# Fitting a minibinder to a Uma2 family endonuclease

This site on a Uma2 family endonuclease from Cyanophyceae poses a mixed chemical problem. A strand edge offers backbone hydrogen bonds, a neighboring hydrophobic surface offers burial, and acidic side chains lie close by. How can one 63-residue binder accommodate all three?

Target sequence: MVVEVVSTNWDDDYYTKQGKYEGIGIPEYWVVDYLGLGAKKFTGNPKQPTISIYQLIDGEYQVTQFRSSDRILSATFPELNLTAEQIFQAGGLPT

Starting binder: MPNYTKKDIEELEKYGSKELSKLHGGKPVITKLNYDENISEEDFQKAAYFFVSFLEIMIKSLQ

Backbone model:
């Protein structure tokens, strides 16, 4: 599993690293976009802080995006009991 | 300490990866903060603060 917390360099994580990690077979990849800087297809409309989780299924990443009160669903940590907003609020972000 | 350095982030990446790997049965878990090399000091401190807080809430929730 790889977790990347993004700052100003978000396109590298959503495109370049996603393709790389898929190609080498990383089972689960997180992009934690706590500023909502990614394009709207990644961070929603309107843009907001988003956690994107890519799961490797039959050699291809399938992405699920978590925002606001969405409970995080992770195959690596199925016991995780946090919402996206709980994670962002821990970092001092407004809800 | 509220004034993080880039070296502090490297140590926190190692720490977060180690602790989360322990909580995943010793299997590899890699945590990284991805920032532009030319990031402003203000933006770097915000990113570092979030990264530390993220590691803490993840580890606490999984213990």
């Amino acid at each position: 599993m790889v977790v990347e917390v993004v700052s100003t360099n978000w396109d590298d994580d959503y495109y370049t690293k996603q393709g790389k990690y898929e190609g080498i077979g990383i089972p689960e990849y997180w992009v934690v976009d706590y500023l909502g800087l990614g394009a709207k297809k990644f961070t929603g409309n309107p843009k907001q802080p988003t956690i994107s989780i890519y799961q490797l299924i039959d050699g291809e990443y399938q992405v699920t995006q978590f925002r606001s009160s969405d409970r995080i669903l992770s195959a690596t940590f199925p016991e995780l009991n946090l919402t996206a907003e709980q994670i962002f609020q821990a970092g001092g972000l407004p809800t | 300490m509220p004034n993080y350095t880039k070296k502090d982030i490297e140590e926190l990446e190692k720490y977060g990866s180690k602790e989360l790997s322990k909580l995943h049965g010793g299997k590899p878990v890699i945590t990284k903060l991805n920032y532009d090399e030319n990031i402003s000091e203000e933006d770097f401190q915000k990113a570092a603060y979030f990264f530390v807080s993220f590691l803490e809430i993840m580890i606490k929730s999984l213990q």

The starting binder pairs its strand with target residues Met1 to Ser7, lays its second helix across the hydrophobic surface, and reaches target Phe77 with its first helix. All structures and binding effects here are computed predictions, not measurements. Each candidate edits the incumbent, the best binder so far, and is compared with it.

## Phe50Leu/Leu62Met

Is Phe50Leu/Leu62Met better, worse or the same for binding? Worse, the prediction says. On the second helix, binder Phe50 nestles among target Val5, Val32, Tyr34, Ile87, Phe88, Gly91 and Leu93. Leucine keeps only Tyr34 and Gly91 and adds Leu35, probably underfilling the pocket. Binder Met62 also gives up target Glu79.

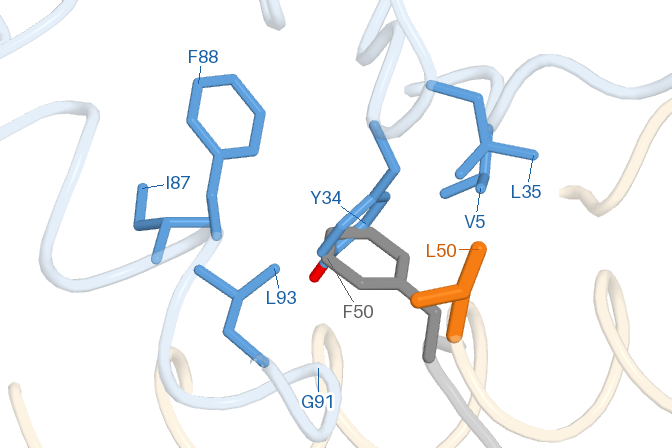
Phe50Leu near target Val5, Tyr34 and Phe88, with the old side chain gray, the new one orange and target residues blue. Only one of the repeated predictions is pictured each time, with dashes for its possible hydrogen bonds; a bond that most other predictions lack is treated as absent in the text.

## Asn34Gln/Phe54Trp/Met58Leu

Would I regret ordering Asn34Gln/Phe54Trp/Met58Leu? Probably; predicted binding gets worse. At the strand's end, binder Gln34 turns toward target Glu4, Lys17 and Tyr21, abandoning backbone bonds to Val5 and Ser7. On the second helix, the bulkier Trp54 loses target Val5, Val32 and Ile87, while Leu58 loses target Trp30. Both pairing and burial seem to suffer.

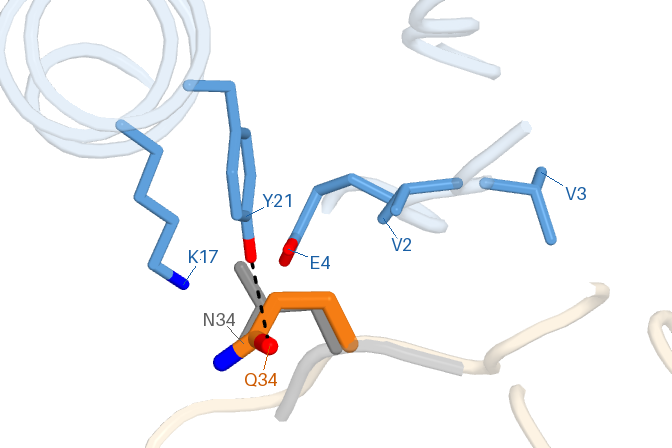
Asn34Gln near target Glu4, Lys17 and Tyr21, with the old binder laid onto the new pose.

## Ile30Met/Phe54Ile/Leu62Ala

True or false: Ile30Met/Phe54Ile/Leu62Ala strengthens binding? False; predicted binding gets far weaker. Binder Met30 preserves strand pairing, but Ile54 no longer reaches target Val3, Val5 or Trp30, and Ala62 loses target Glu79 and Leu80. The smaller helix side chains likely leave hydrophobic surface uncovered.

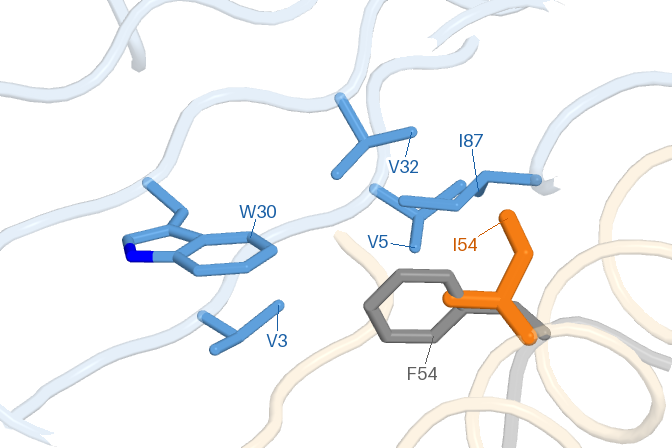
Phe54Ile among target Val3, Val5, Trp30, Val32 and Ile87.

## His24Asn/Lys46Arg/Tyr49Phe

Is His24Asn/Lys46Arg/Tyr49Phe a weaker or stronger partner? Stronger, by prediction. Binder Asn24 gives up histidine's hydrogen bond to target Thr76 but stays against Phe77. On the second helix, Arg46 rests against target Tyr34 and Leu35, where lysine only grazed Tyr34, and Phe49 still covers target Gly91. Arginine's broad, flat tip may help, though no edit is isolated. All three carry forward.

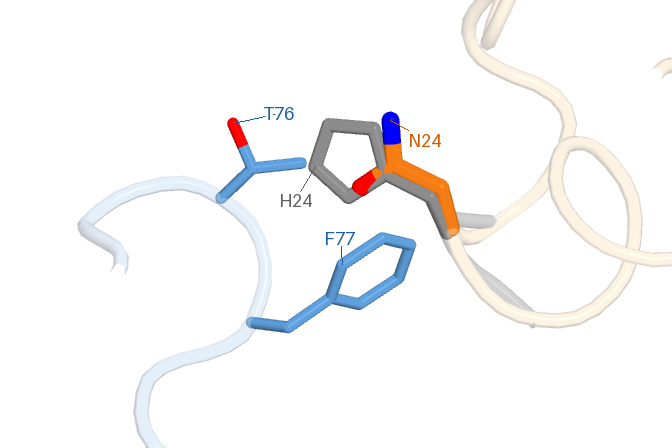
His24Asn beside target Thr76 and Phe77.

## Val29Leu/Ile30Val/Phe50Tyr

Does Val29Leu/Ile30Val/Phe50Tyr bind better, worse or the same? Worse, as modelled. In the binder's strand, Leu29 keeps valine's partners, while Val30 loses target Val2. Binder Tyr50 gains a backbone hydrogen bond to target Tyr34 but withdraws from Val5, Val32, Ile87 and Phe88. Its hydroxyl may be unwelcome in so nonpolar a pocket.

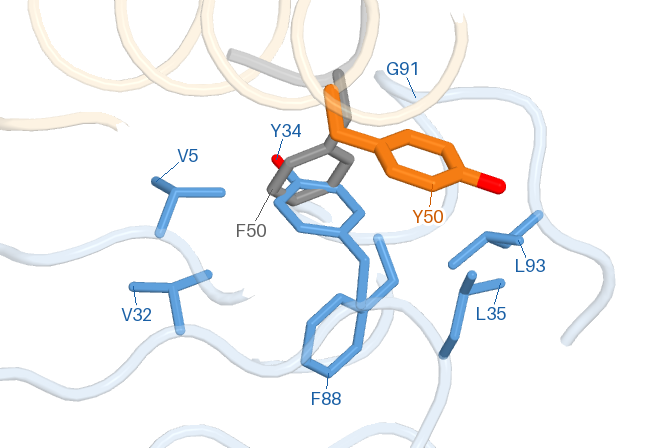
Phe50Tyr near target Val5, Val32, Tyr34 and Phe88.

## Asp36Pro

Is Asp36Pro an order I would regret? No, it improves predicted binding. In the loop after the binder's strand, aspartate only brushes target Thr8 and Asn9. Proline settles against Asn9, and binder Asn34 gains a backbone hydrogen bond to target Ser7. The ring plausibly steadies the loop, and it removes a negative charge near an acidic region. Pro36 joins the incumbent.

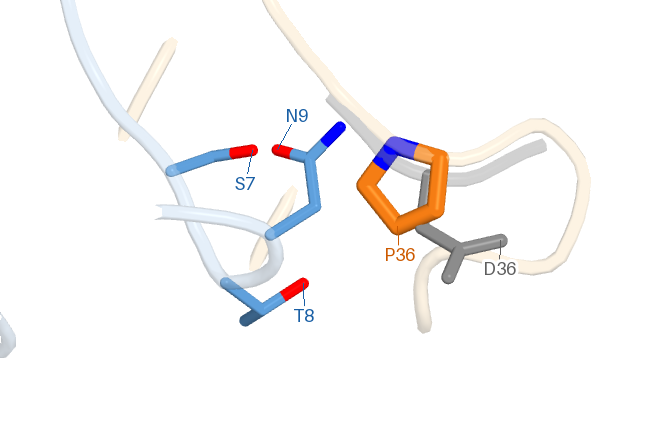
Asp36Pro beside target Ser7, Thr8 and Asn9.

## Ile30Leu/Arg46Ile/Phe49Ile

True or false: Ile30Leu/Arg46Ile/Phe49Ile tightens binding? False; computed binding weakens. Binder Leu30 retains isoleucine's contacts. Ile46, however, loses target Leu35 and only skims Tyr34, and Ile49 hardly meets target Gly91. These shorter side chains seem to lack reach, and branching near the backbone also suits a helix less well.

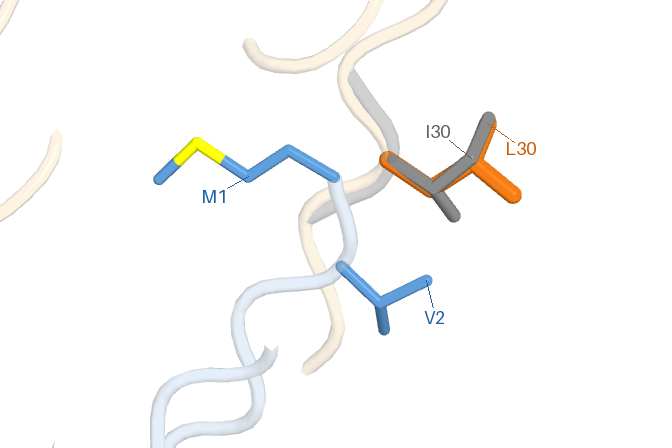
Ile30Leu beside target Met1 and Val2.

## Pro36Leu/Asp43Leu/Phe50Ile

Does Pro36Leu/Asp43Leu/Phe50Ile make a weaker or stronger partner? Far weaker, the model suggests. Binder Leu36 adds contact with target Thr8, while Leu43, on the second helix, largely loses it. Binder Ile50 keeps only target Tyr34 from the whole pocket, a likely cause, although the loop also loses its proline.

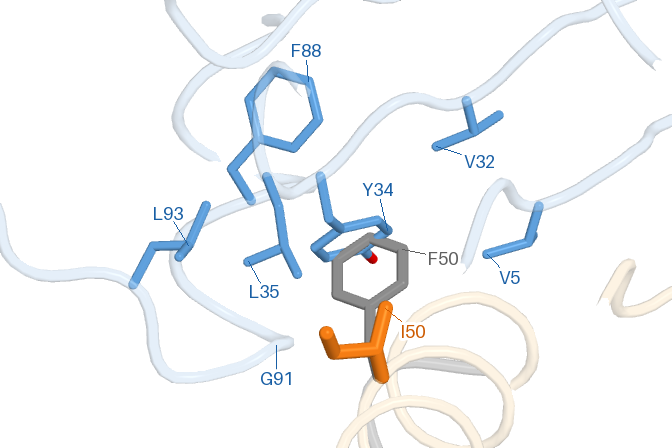
Phe50Ile near target Val5, Val32, Tyr34 and Phe88.

## Leu23Ser/Asn24Tyr/Leu62Ala

Is Leu23Ser/Asn24Tyr/Leu62Ala better, worse or unchanged? Far worse in predicted binding. On the binder's first helix, Ser23 drops leucine's faint contact with target Phe77, while Tyr24 adds target Thr76. Binder Ala62 leaves target Phe77, Glu79 and Leu80 altogether, and the new ring apparently cannot compensate.

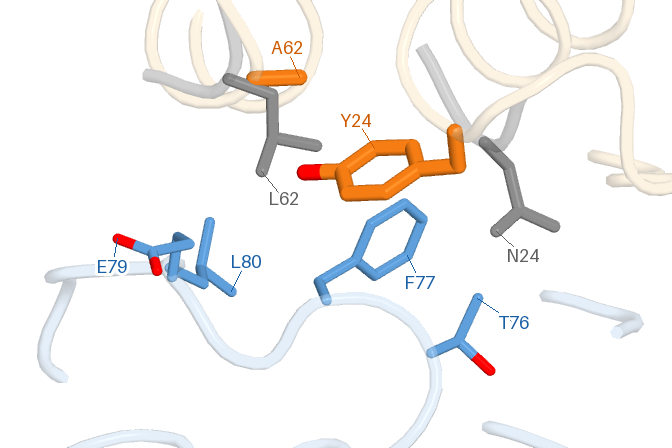
Asn24Tyr and Leu62Ala near target Thr76, Phe77, Glu79 and Leu80.

## Leu33Phe/Pro36His/Phe51Leu

Would ordering Leu33Phe/Pro36His/Phe51Leu be regrettable? Probably; predicted binding falls sharply. The binder's strand residue Phe33 adds target Ser7 to its contact with Val5. But His36 sits loosely by target Asn9, and Leu51, on the second helix, pulls back from target Val5. Moving aromatic bulk from helix to strand may spoil the fit.

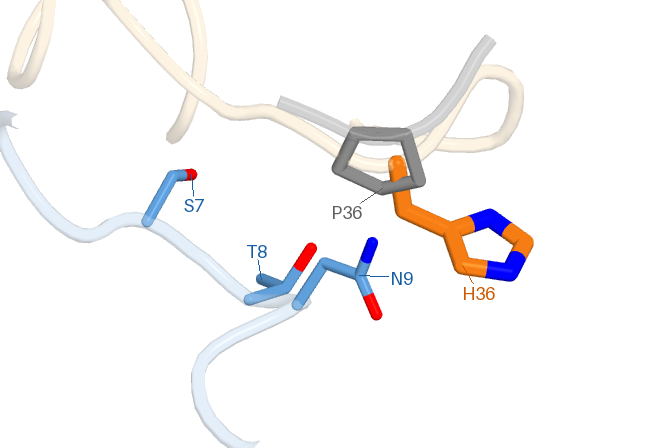
Pro36His beside target Ser7, Thr8 and Asn9.

## Thr31Val/Ser61Asn

True or false: Thr31Val/Ser61Asn strengthens binding? True, predicted binding improves. In the binder's strand, Val31 swaps a hydroxyl for a methyl and closes against target Val3. Near the second helix's end, Asn61 keeps serine's contact with target Leu82, adds Leu80 and Asn81, and hydrogen-bonds to Asn81's backbone. Either better-matched side chain could explain the gain, and both are kept.

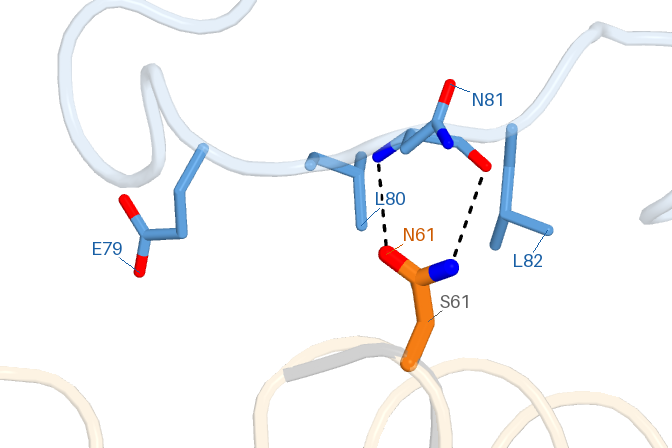
Ser61Asn beside target Leu80, Asn81 and Leu82.

## Ser21Thr/Asn34Asp

Is Ser21Thr/Asn34Asp the weaker or stronger partner? Much weaker, by prediction. Binder position 21, on the first helix, has no lasting target contact either way. Binder Asp34 keeps its backbone bonds and forms a salt bridge with target Lys17, but loses asparagine's hydrogen bonds to Asp12 and Asp13. Repulsion from those acids and target Glu4 probably outweighs the bridge.

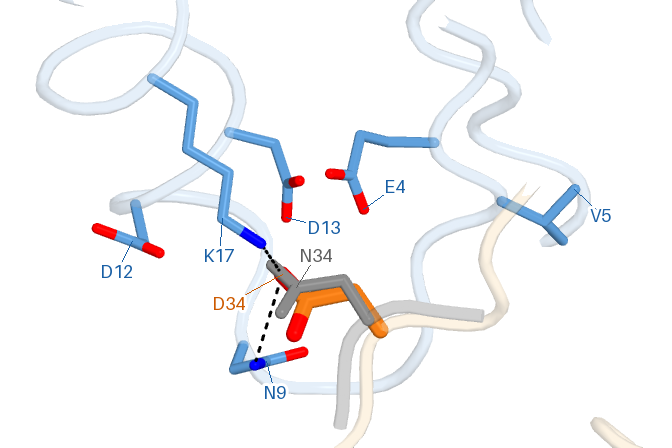
Asn34Asp among target Glu4, Asp12, Asp13 and Lys17.

## Leu20Arg/Pro36Lys/Asp43Glu

Should Leu20Arg/Pro36Lys/Asp43Glu bind better, worse or the same? Far worse, as computed. Binder Arg20, like leucine, merely grazes target Phe77. Lys36 adds a backbone hydrogen bond to target Thr8, which Glu43 still touches. These contacts do not explain the drop, but elsewhere binder Val29 loses target Met1 and Phe77, and Arg46 loses target Tyr34.

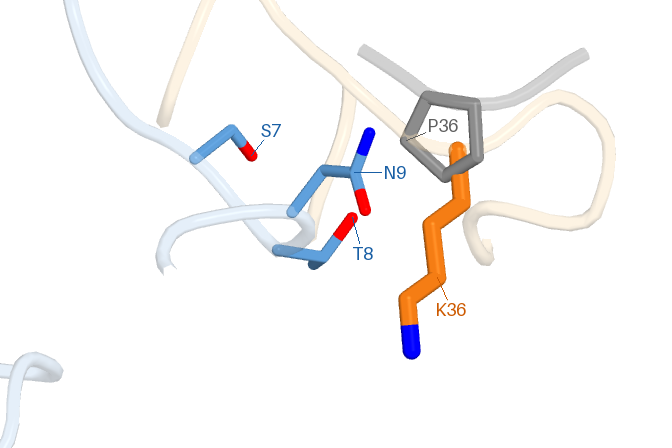
Pro36Lys beside target Ser7, Thr8 and Asn9.

## Pro36His/Ile57Leu

Might I regret ordering Pro36His/Ile57Leu? Probably; predicted binding is much worse. On the binder's second helix, Leu57 keeps target Leu82 and Ala90 and adds Ile87. His36 loosens from target Asn9, while binder Ile39 and Ala47 lose target Thr8 and Ser7, respectively. A less constrained loop is a plausible cause.

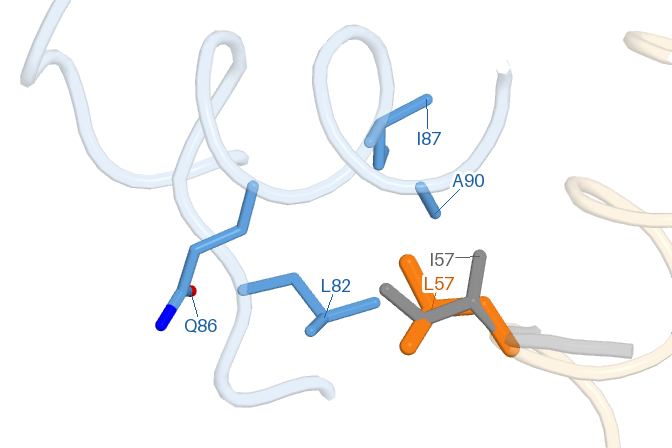
Ile57Leu beside target Leu82, Ile87 and Ala90.

## Asn24Val/Tyr35Phe/Ile39Val

True or false: Asn24Val/Tyr35Phe/Ile39Val improves binding? False; modelled binding is far weaker. Binder Val24 still meets target Phe77. In the loop, Phe35 loses tyrosine's faint touch on target Asn9, and Val39 leaves target Thr8. Binder Asn34 also loses backbone pairing with target Val5 and Ser7, suggesting that trimming the loop unsettles the strand.

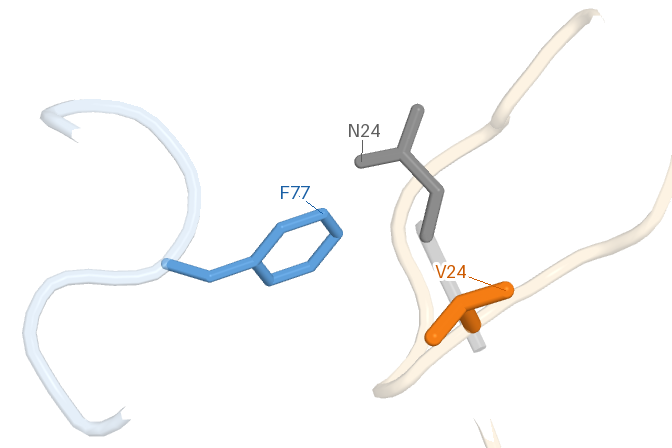
Asn24Val beside target Phe77, with the old binder laid onto the new pose.

## Met1Gly/Glu11Asp/Lys14Val

Is Met1Gly/Glu11Asp/Lys14Val a weaker or stronger partner? Stronger, the prediction indicates. These positions, at the binder's amino terminus and on its first helix, make no sustained target contact before or after, so contacts cannot explain the gain. All three edits carry forward.

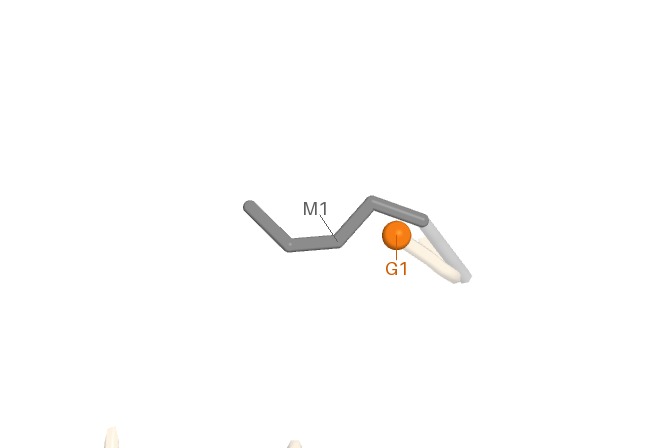
Met1Gly, with no target residue close enough to draw.

## Lys32Ile/Phe51Arg

Is Lys32Ile/Phe51Arg better, worse or the same? Worse, by prediction. Binder Ile32 keeps its strand pairing and adds target Val2, but removes a positive charge beside target Glu4. Arg51 stays against target Val5 and gains hydrogen bonds to Tyr34 and the Val6 backbone. Meanwhile binder Asn34 loses backbone pairing with target Val5 and Ser7, which may cost more than the new bonds return.

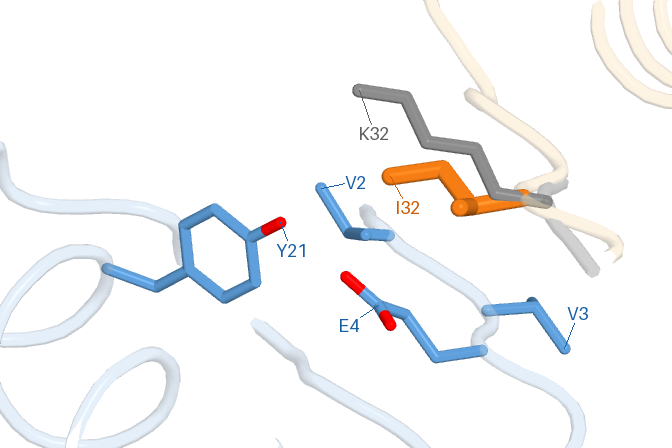
Lys32Ile beside target Val2, Val3 and Glu4.

## What this target wants

The best design carries His24Asn/Lys46Arg/Tyr49Phe, Asp36Pro, Thr31Val/Ser61Asn and Met1Gly/Glu11Asp/Lys14Val. Its predicted binding is far better than the starting binder's, and its modelled interface is confident.

Final binder: GPNYTKKDIEDLEVYGSKELSKLNGGKPVIVKLNYPENISEEDFQRAAFFFVSFLEIMIKNLQ

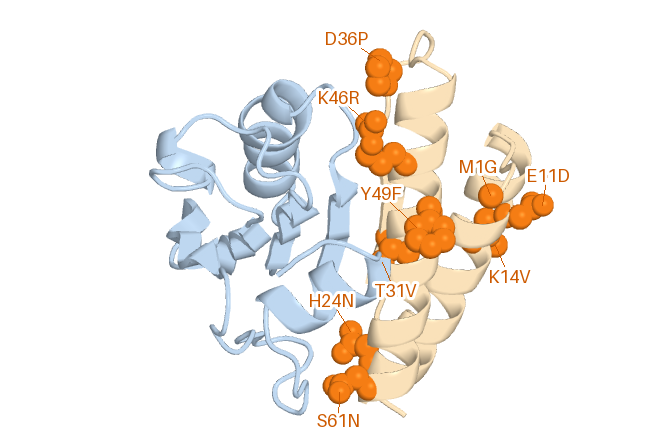
The final complex, with the target pale blue, the binder pale orange and side chains that differ from the start as orange spheres.

The predictions favor a binder strand paired along target Met1 to Ser7, with nonpolar Val31 against target Val3 and a short, neutral amide, Asn34, beside the target's acids. They favor proline at binder position 36, the only edit tested alone; other preferences are inferred from combinations.

On the binder's second helix, they favor phenylalanines at 50 and 54 to fill the hydrophobic surface, flanked by Phe49 and Phe51. Long Arg46 covers target Tyr34 and Leu35, Asn61 supplies a hydrogen bond to the target backbone, and Leu62 covers target Phe77 and Leu80.

The predictions argue against shrinking these hydrophobic anchors, enlarging the central rings, placing an acid at binder position 34, or gaining side-chain contacts at the expense of strand pairing.